The site on this peptidoglycan-binding protein from an Acidobacteriota bacterium poses a mixed chemical problem. A tryptophan and a phenylalanine lie among lysines, a serine-rich loop and a strand with accessible backbone, so a binder has to cover aromatic surface without stranding the polar groups around it.

The target, possibly one domain of the full protein, is: MTDQDLKNKYQPVADFMSHNGFQIQHFHVQDGKAVLSAVAPTEYLKARAWDEIKKIDSSFSDLQHDISLGSGAMYVVKSGDNLSNISKAFYGNPNQYPKIAQANNIANPDKIQVGQQLKIPAA

The starting design, an 84-residue minibinder, is: MDLYEAMKRVVSSEERRRRFEEILERRMARASRAIRDALEILRNAYRYEADGGPLTREMAELMKKKMGEEGYRAAMEVLEEALR

Structure prediction before any mutation:
């Protein structure tokens, strides 16, 4: 397997991370292994990164994977968002939206606006 | 005791996890390339299980196959030392 083939093989994991608020630190090939390190915004997403890797190779045999947990994320509200679906995306549980509301001093969860920046606590 | 069972026991205890990490780092630093490749698979299995896994017996058997006989023995030595 070439270096490009190996990078292409794990590109879906890097894409998942980019779309879910990770900070990718390294994504390259070294010594016949994909090197992938990143900072996850939440414990839930840290665990979900493993699910993406497992879909590719459940033996974990050609990867150096090092995901650390960061201090959360900054999230910009998009059209169609509410705090519940944001909570589901970051924590896997829509009922944890009060953590987000509290961290942002939001008294009314229904009044978030497109473009608003939200602090997403890591836990 | 096999890779599956040993890994479950190591990850279930904070003390054992810290010992495992220390032992793995020490052995990785001295390993041949073949042994290092097997210990990388072991490290990935550990991190996966520590993040909730779950590691399955199927995954563990595939990992054993990928490690080879010498690599598997080296991986089991790390786990067994962490369990002492």
């Amino acid at each position: 397997m070439t270096d490009q083939d190996l990078k292409n093989k794990y590109q879906p994991v890097a894409d998942f991370m980019s779309h879910n608020g990770f900070q990718i630190q390294h994504f390259h090939v070294q010594d016949g292994k994909a090197v992938l390190s990143a900072v996850a915004p939440t414990e839930y997403l840290k665990a979900r990164a493993w699910d993406e890797i497992k879909k590719i190779d459940s033996s974990f045999s050609d990867l150096q994977h090092d995901i650390s947990l960061g201090s959360g994320a900054m999230y910009v509200v998009k059209s169609g968002d509410n705090l519940s679906n944001i909570s589901k995306a970051f924590y896997g549980n829509p009922n944890q939206y009060p953590k987000i509301a509290q961290a942002n001093n939001i008294a009314n969860p229904d009044k978030i606006q497109v473009g608003q920046q939200l602090k997403i606590p890591a836990a | 005791m096999d890779l599956y069972e040993a890994m479950k026991r190591v990850v279930s205890s904070e003390e054992r996890r810290r010992r495992f990490e220390e032992i793995l780092e020490r052995r990785m630093a001295r390993a041949s390339r073949a042994i290092r490749d097997a210990l990388e698979i072991l490290r990935n299995a550990y991190r996966y299980e520590a993040d909730g896994g779950p590691l399955t017996r199927e995954m563990a058997e595939l990992m054993k196959k990928k490690m080879g006989e010498e690599g598997y023995r080296a991986a089991m030595e790390v786990l067994e030392e962490a369990l002492r």

All structures and changes in binding described here are predictions rather than measurements. The binder meets the site with its third and fourth helices. Each change is made to the best design so far and is kept only if it comes out ahead.

## D to E at position 51

Binder D51, on helix 3, lies against target K46 and W50, forming a salt bridge with the lysine and a hydrogen bond with the tryptophan. Lengthening it to glutamate gives a predicted loss. Both polar interactions survive, but the packing against K46 goes, so the extra methylene probably puts the right group at an awkward distance.

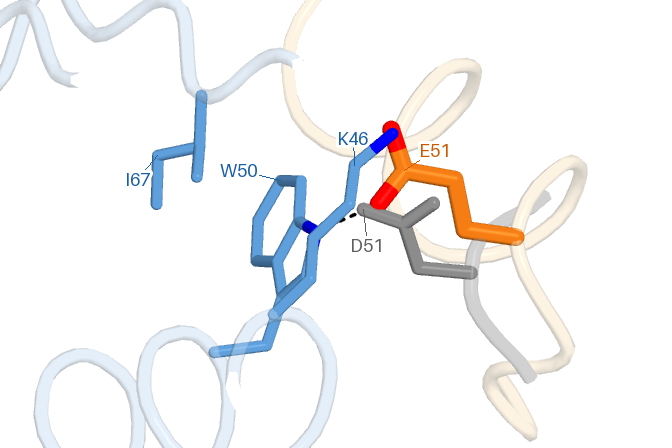
D to E at position 51, with the old side chain in gray, the new one in orange, and target K46, W50 and I67 in blue. Here and below, any dashes link polar atoms that lie close in one sampled model; a bond that most other predictions lack is treated as absent in the text.

## I to V at position 41

Binder I41, on helix 3, rests on target S61, and valine shortens it by one carbon. This design is expected to be a much weaker binder. It cannot be placed reliably on the target, so I can only suggest that the missing methyl group matters to the fit against the loop.

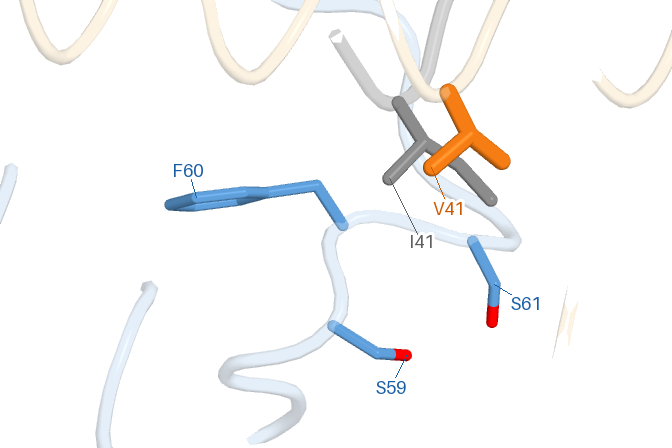
I to V at position 41, beside target S59, F60 and S61.

## A to V at position 45

Valine adds two methyl groups to binder A45, a helix 3 residue that only grazes target F60. The result is a large predicted loss, with no dependable model of the complex. There may be too little room for a branched side chain, and valine also suits a helix less well than alanine.

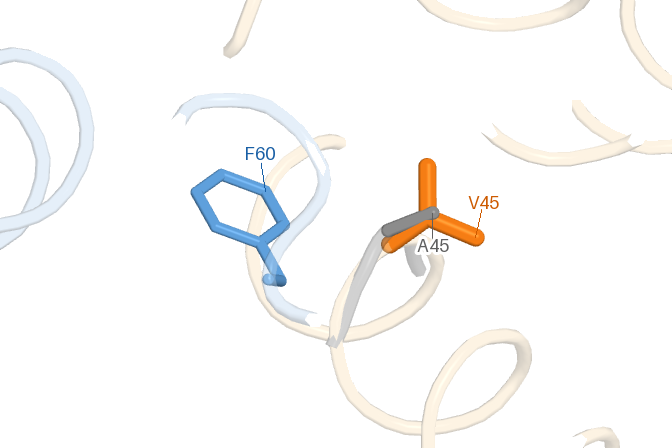
A to V at position 45, next to target F60.

## R to D at position 47

Binder R47, on helix 3, lies against target W50 and D66 and hydrogen-bonds to the backbone of H65. Reversing its charge with aspartate is predicted to be harmless, though no improvement. The aspartate touches only W50, while binder M59 picks up target S58. Apparently neither the positive charge nor that backbone bond is essential.

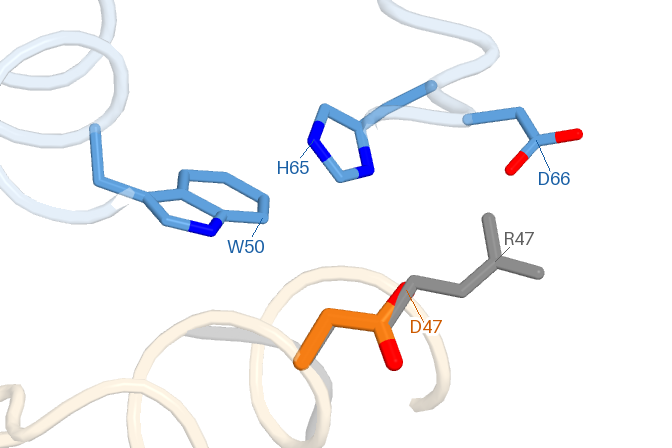
R to D at position 47, with target W50, H65 and D66.

## D to S at position 51

Serine puts a small, neutral hydroxyl in place of the binder carboxylate that engages target K46 and W50. The design comes out far behind in the prediction. Serine hardly reaches either partner, and new contacts from binder N44 to target H65 and binder Y48 to target K54 do not compensate. Polarity alone seems insufficient here.

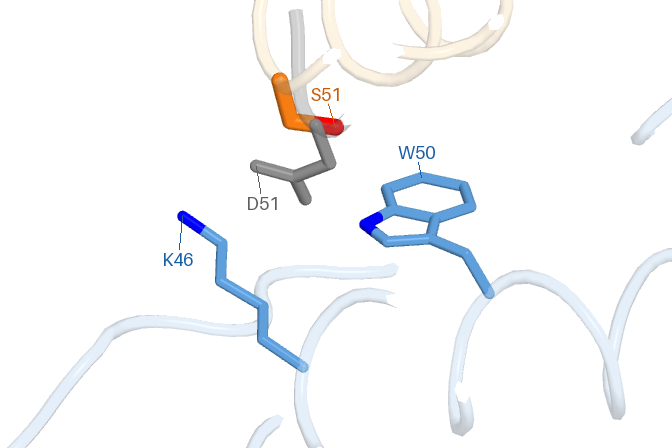
D to S at position 51, facing target K46 and W50.

## D to Q at position 51

The binder aspartate bonded to target K46 and W50 now becomes glutamine, a longer, neutral amide. This is predicted to be harmful. Glutamine settles against target A47 and W50 with neither the salt bridge nor the hydrogen bond, and that packing probably repays only part of their loss.

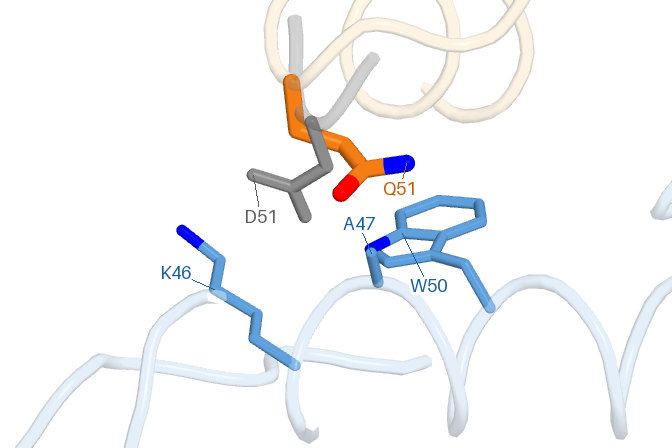
D to Q at position 51, among target K46, A47 and W50.

## D to L at position 51

Leucine resembles binder D51 in shape but offers only hydrocarbon to its partners, target K46 and W50. The predicted loss is large, and no convincing bound arrangement emerges. A likely reason is that leucine occupies space beside the lysine's charge and the indole NH while satisfying neither.

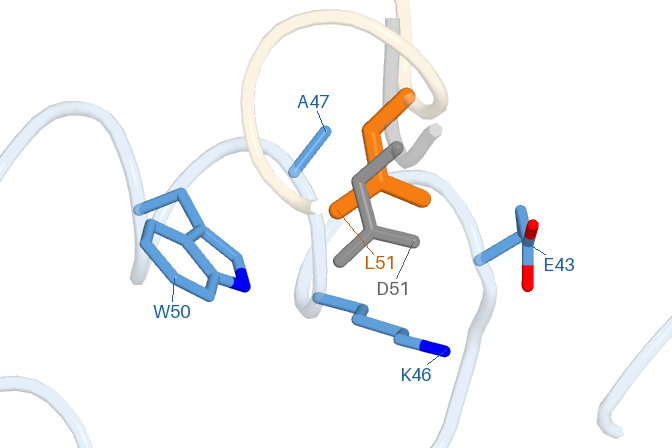
D to L at position 51, with target E43, K46, A47 and W50.

## N to Y at position 44

Binder N44, on helix 3, touches target F60 and hydrogen-bonds to the backbone of F60 and L63. With tyrosine here, the design falls far behind in the prediction, and its position on the target is uncertain. A compact amide can donate and accept hydrogen bonds at close range, a job for which the ring is presumably too bulky.

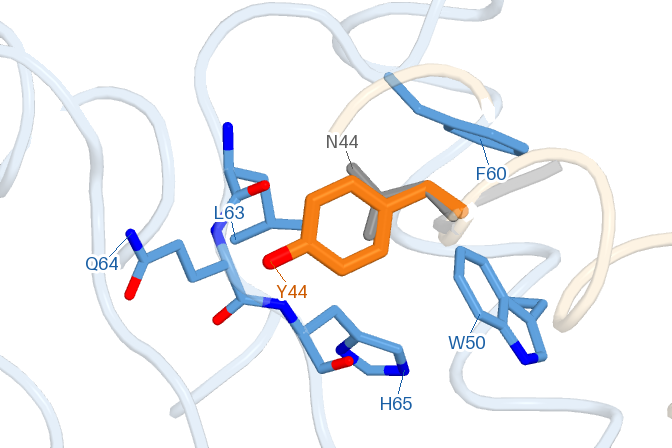
N to Y at position 44, laid onto the earlier design's pose, with target W50, F60, L63, Q64 and H65.

## E to L at position 40

Binder E40, on helix 3, lies against target K33 and Q64, although the salt bridge to that lysine comes from binder D37. Changing E40 to leucine brings a predicted gain, making this the best design so far, and L40 is carried forward.

Leucine touches the same two residues, so the contacts alone do not explain the gain. My inference is that this position mainly covers the methylene groups of the lysine and glutamine, which leucine can do without the cost of partly desolvating a carboxylate.

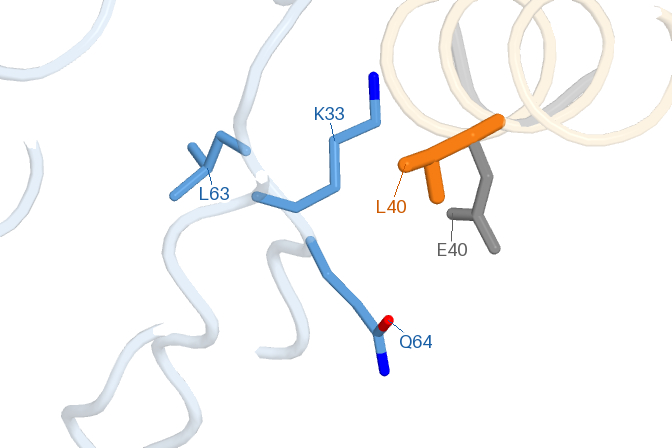
E to L at position 40, against target K33, L63 and Q64.

## L to I at position 62

On helix 4, binder L62 leans on target S59. Its isomer isoleucine is expected to make a weaker binder. The S59 contact persists, so the cause is not evident at the interface, though branching next to the backbone may sit less comfortably in the helix.

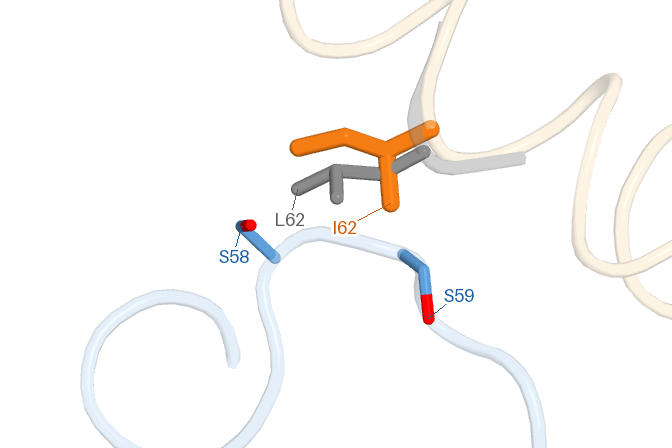
L to I at position 62, near target S58 and S59.

## K to R at position 66

Binder K66, on helix 4, touches target S61, and arginine preserves its charge. Predicted binding is essentially unchanged, so lysine stays. Arginine makes the same contact, suggesting that either long, basic side chain serves.

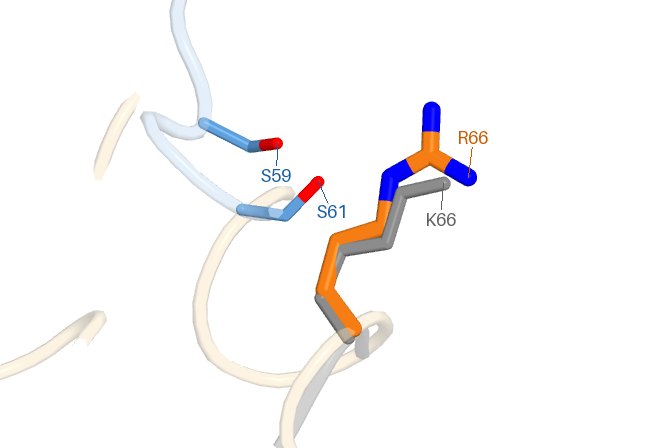
K to R at position 66, near target S59 and S61.

## M to N at position 59

Binder M59 extends from helix 4 to target K54 and F60. Substituting the shorter, polar asparagine is predicted to be very harmful. It still touches F60 and adds a hydrogen bond to the backbone of target S58, but loses K54. Binder N44, A45 and Y48 also gain contacts with target H65, F60 and K54, respectively. Methionine's flexible, nonpolar bulk seems to be worth more than all these additions.

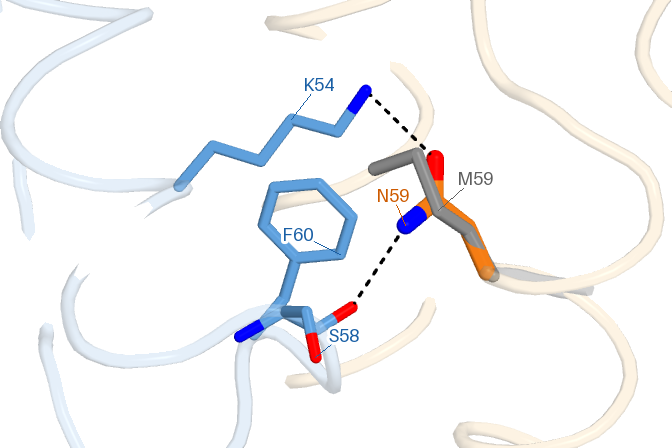
M to N at position 59, with target K54, S58 and F60.

## M to L at position 67

Leucine replaces binder M67, a helix 4 residue with no persistent contact to the target. A large predicted loss follows, and the complex can no longer be modelled with confidence. Interface contacts cannot explain this. The methionine may support the binder's own packing, holding its helices in a way that branched leucine cannot.

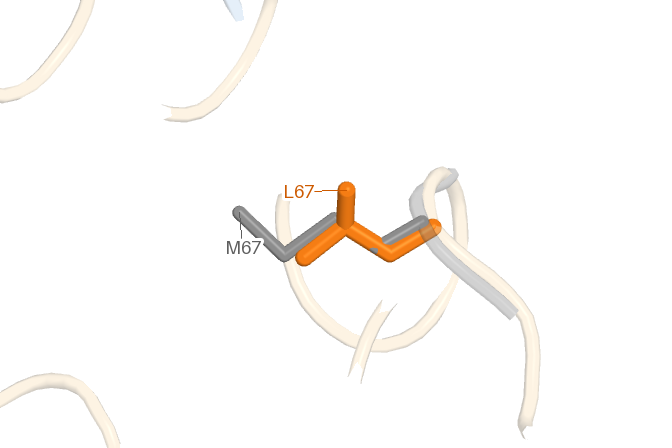
M to L at position 67, with no target residue close enough to be drawn.

## R to H at position 47

In the best design so far, binder R47 touches target W50 and bonds to the backbone of H65. Histidine comes out about level in the prediction and is not kept. It retains the W50 contact, while binder R43 takes up a hydrogen bond to the H65 backbone, which may offset the one lost.

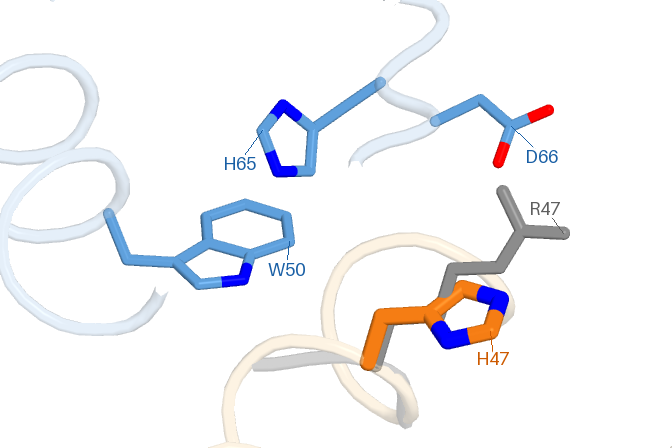
R to H at position 47, beside target W50, H65 and D66.

## D to G at position 51

Glycine removes the binder side chain that pairs with target K46 and hydrogen-bonds to W50. The expected result is a far weaker binder. The position loses any lasting contact with the target, and an added touch between binder N44 and target H65 does not rescue it. As with serine, the missing carboxylate is the likely cause, and glycine may also loosen the helix.

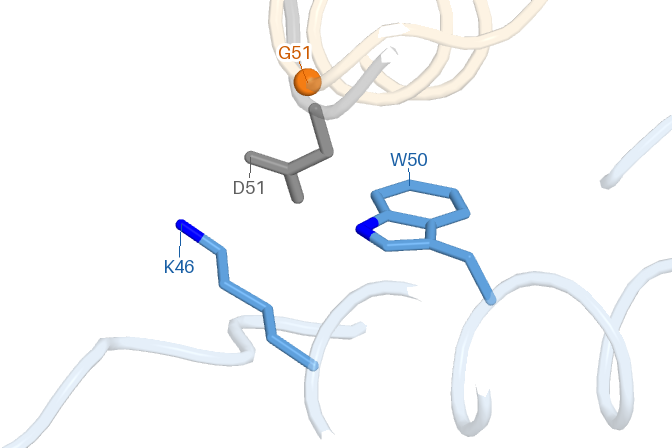
D to G at position 51, opposite target K46 and W50.

## I to Q at position 41

Binder I41, the nonpolar contact to target S61, becomes glutamine. The prediction puts this design far behind. Glutamine keeps the S61 contact and hydrogen-bonds to the backbone of target S59. Binder K66 leaves S61 for a hydrogen bond to S59 and a salt bridge with target D57, while binder M63 loses target F60. The new polar bonds appear to be a poor trade for snug packing, and taken with valine, this suggests that both size and nonpolar character matter here.

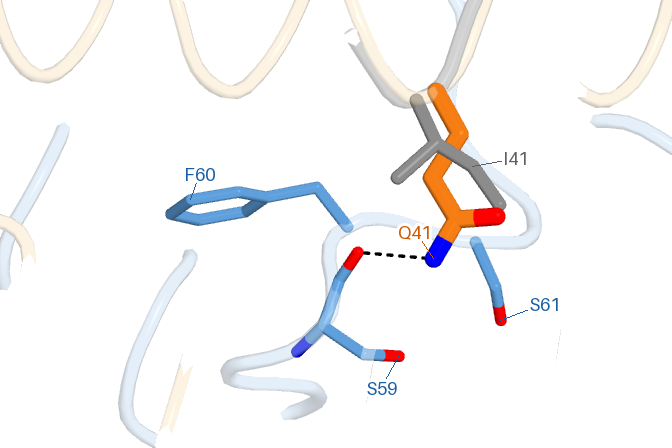
I to Q at position 41, alongside target S59, F60 and S61.

## R to Y at position 47

Tyrosine takes the place of binder R47, which contacts target W50 and the H65 backbone. The change is predicted to be helpful, and Y47 joins L40 in the best design so far.

Tyrosine lies against W50, and binder R43 supplies a hydrogen bond to the H65 backbone. Histidine produces the same pattern without a gain, so the R43 bond is unlikely to be the whole explanation. More plausibly, the larger aromatic ring covers the indole better than arginine, aspartate or histidine does.

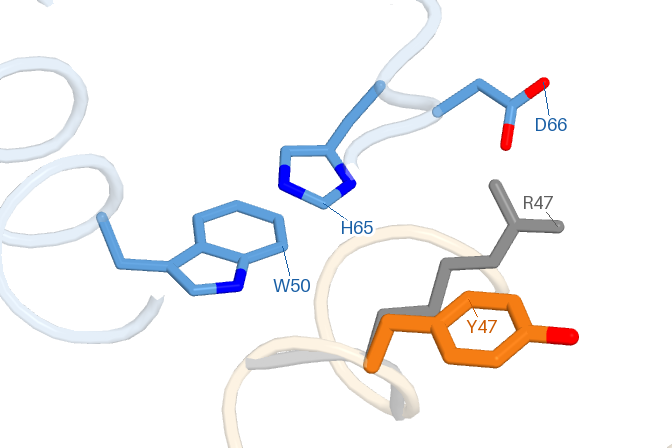
R to Y at position 47, with target W50, H65 and D66.

## L to A at position 62

Alanine trims binder L62, which rests on target S59, back to a methyl group. There is no appreciable predicted gain or loss, and leucine stays. Alanine only brushes S59, so that contact seems to contribute little. Since alanine and leucine both favor helices, this fits the idea that isoleucine's difficulty is its branching.

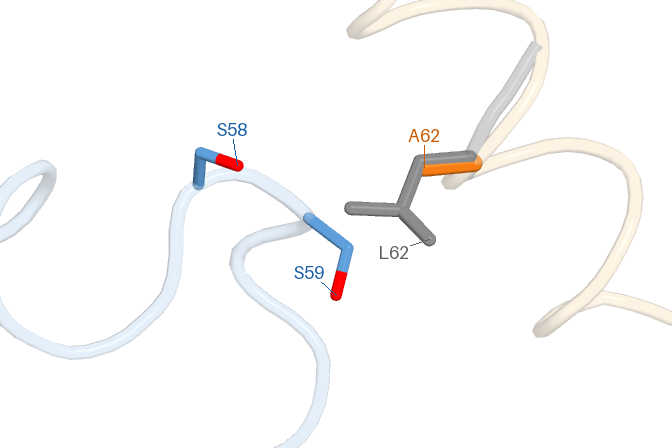
L to A at position 62, next to target S58 and S59.

## What this target wants from a binder

The best design overall carries E to L at position 40 and R to Y at position 47. It is expected to be a much stronger binder than the starting design, and its interface is modelled with confidence.

Its sequence is: MDLYEAMKRVVSSEERRRRFEEILERRMARASRAIRDALLILRNAYYYEADGGPLTREMAELMKKKMGEEGYRAAMEVLEEALR

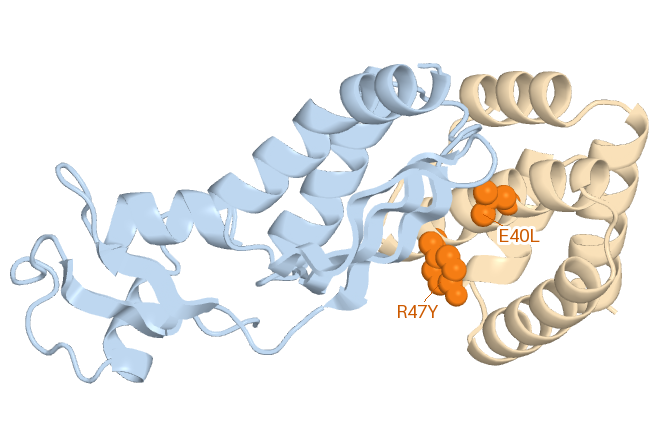
The whole final complex, with the target in pale blue, the binder in pale orange, and side chains that differ from the start as orange spheres.

The predictions favor aromatic and nonpolar cover over target W50 and F60. On the binder, that means tyrosine at 47 and methionine at 59, alongside Y48 and M63, whose roles are inferred from contacts alone. They also favor leucine at 40, against target K33 and Q64, and isoleucine at 41, against the serine-rich loop.

The preferred polar contacts are short and precisely placed. Aspartate at binder position 51 engages target K46 and W50 and comes out ahead of every replacement tried, even glutamate. Asparagine at 44 reaches the target backbone, and binder D37, never varied, pairs with target K33. Binder positions 62 and 66 allow some latitude, accepting alanine and arginine, respectively.

The predictions argue against removing the binder's charge at 51, adding bulk at 44 or 45, shortening I41, or putting isoleucine at 62. They also disfavor trading nonpolar packing at 41 or 59 for an amide, even one that makes a new hydrogen bond. Binder M67 is best left alone, since even a conservative change to a residue with no steady hold on the target can bring a large predicted loss.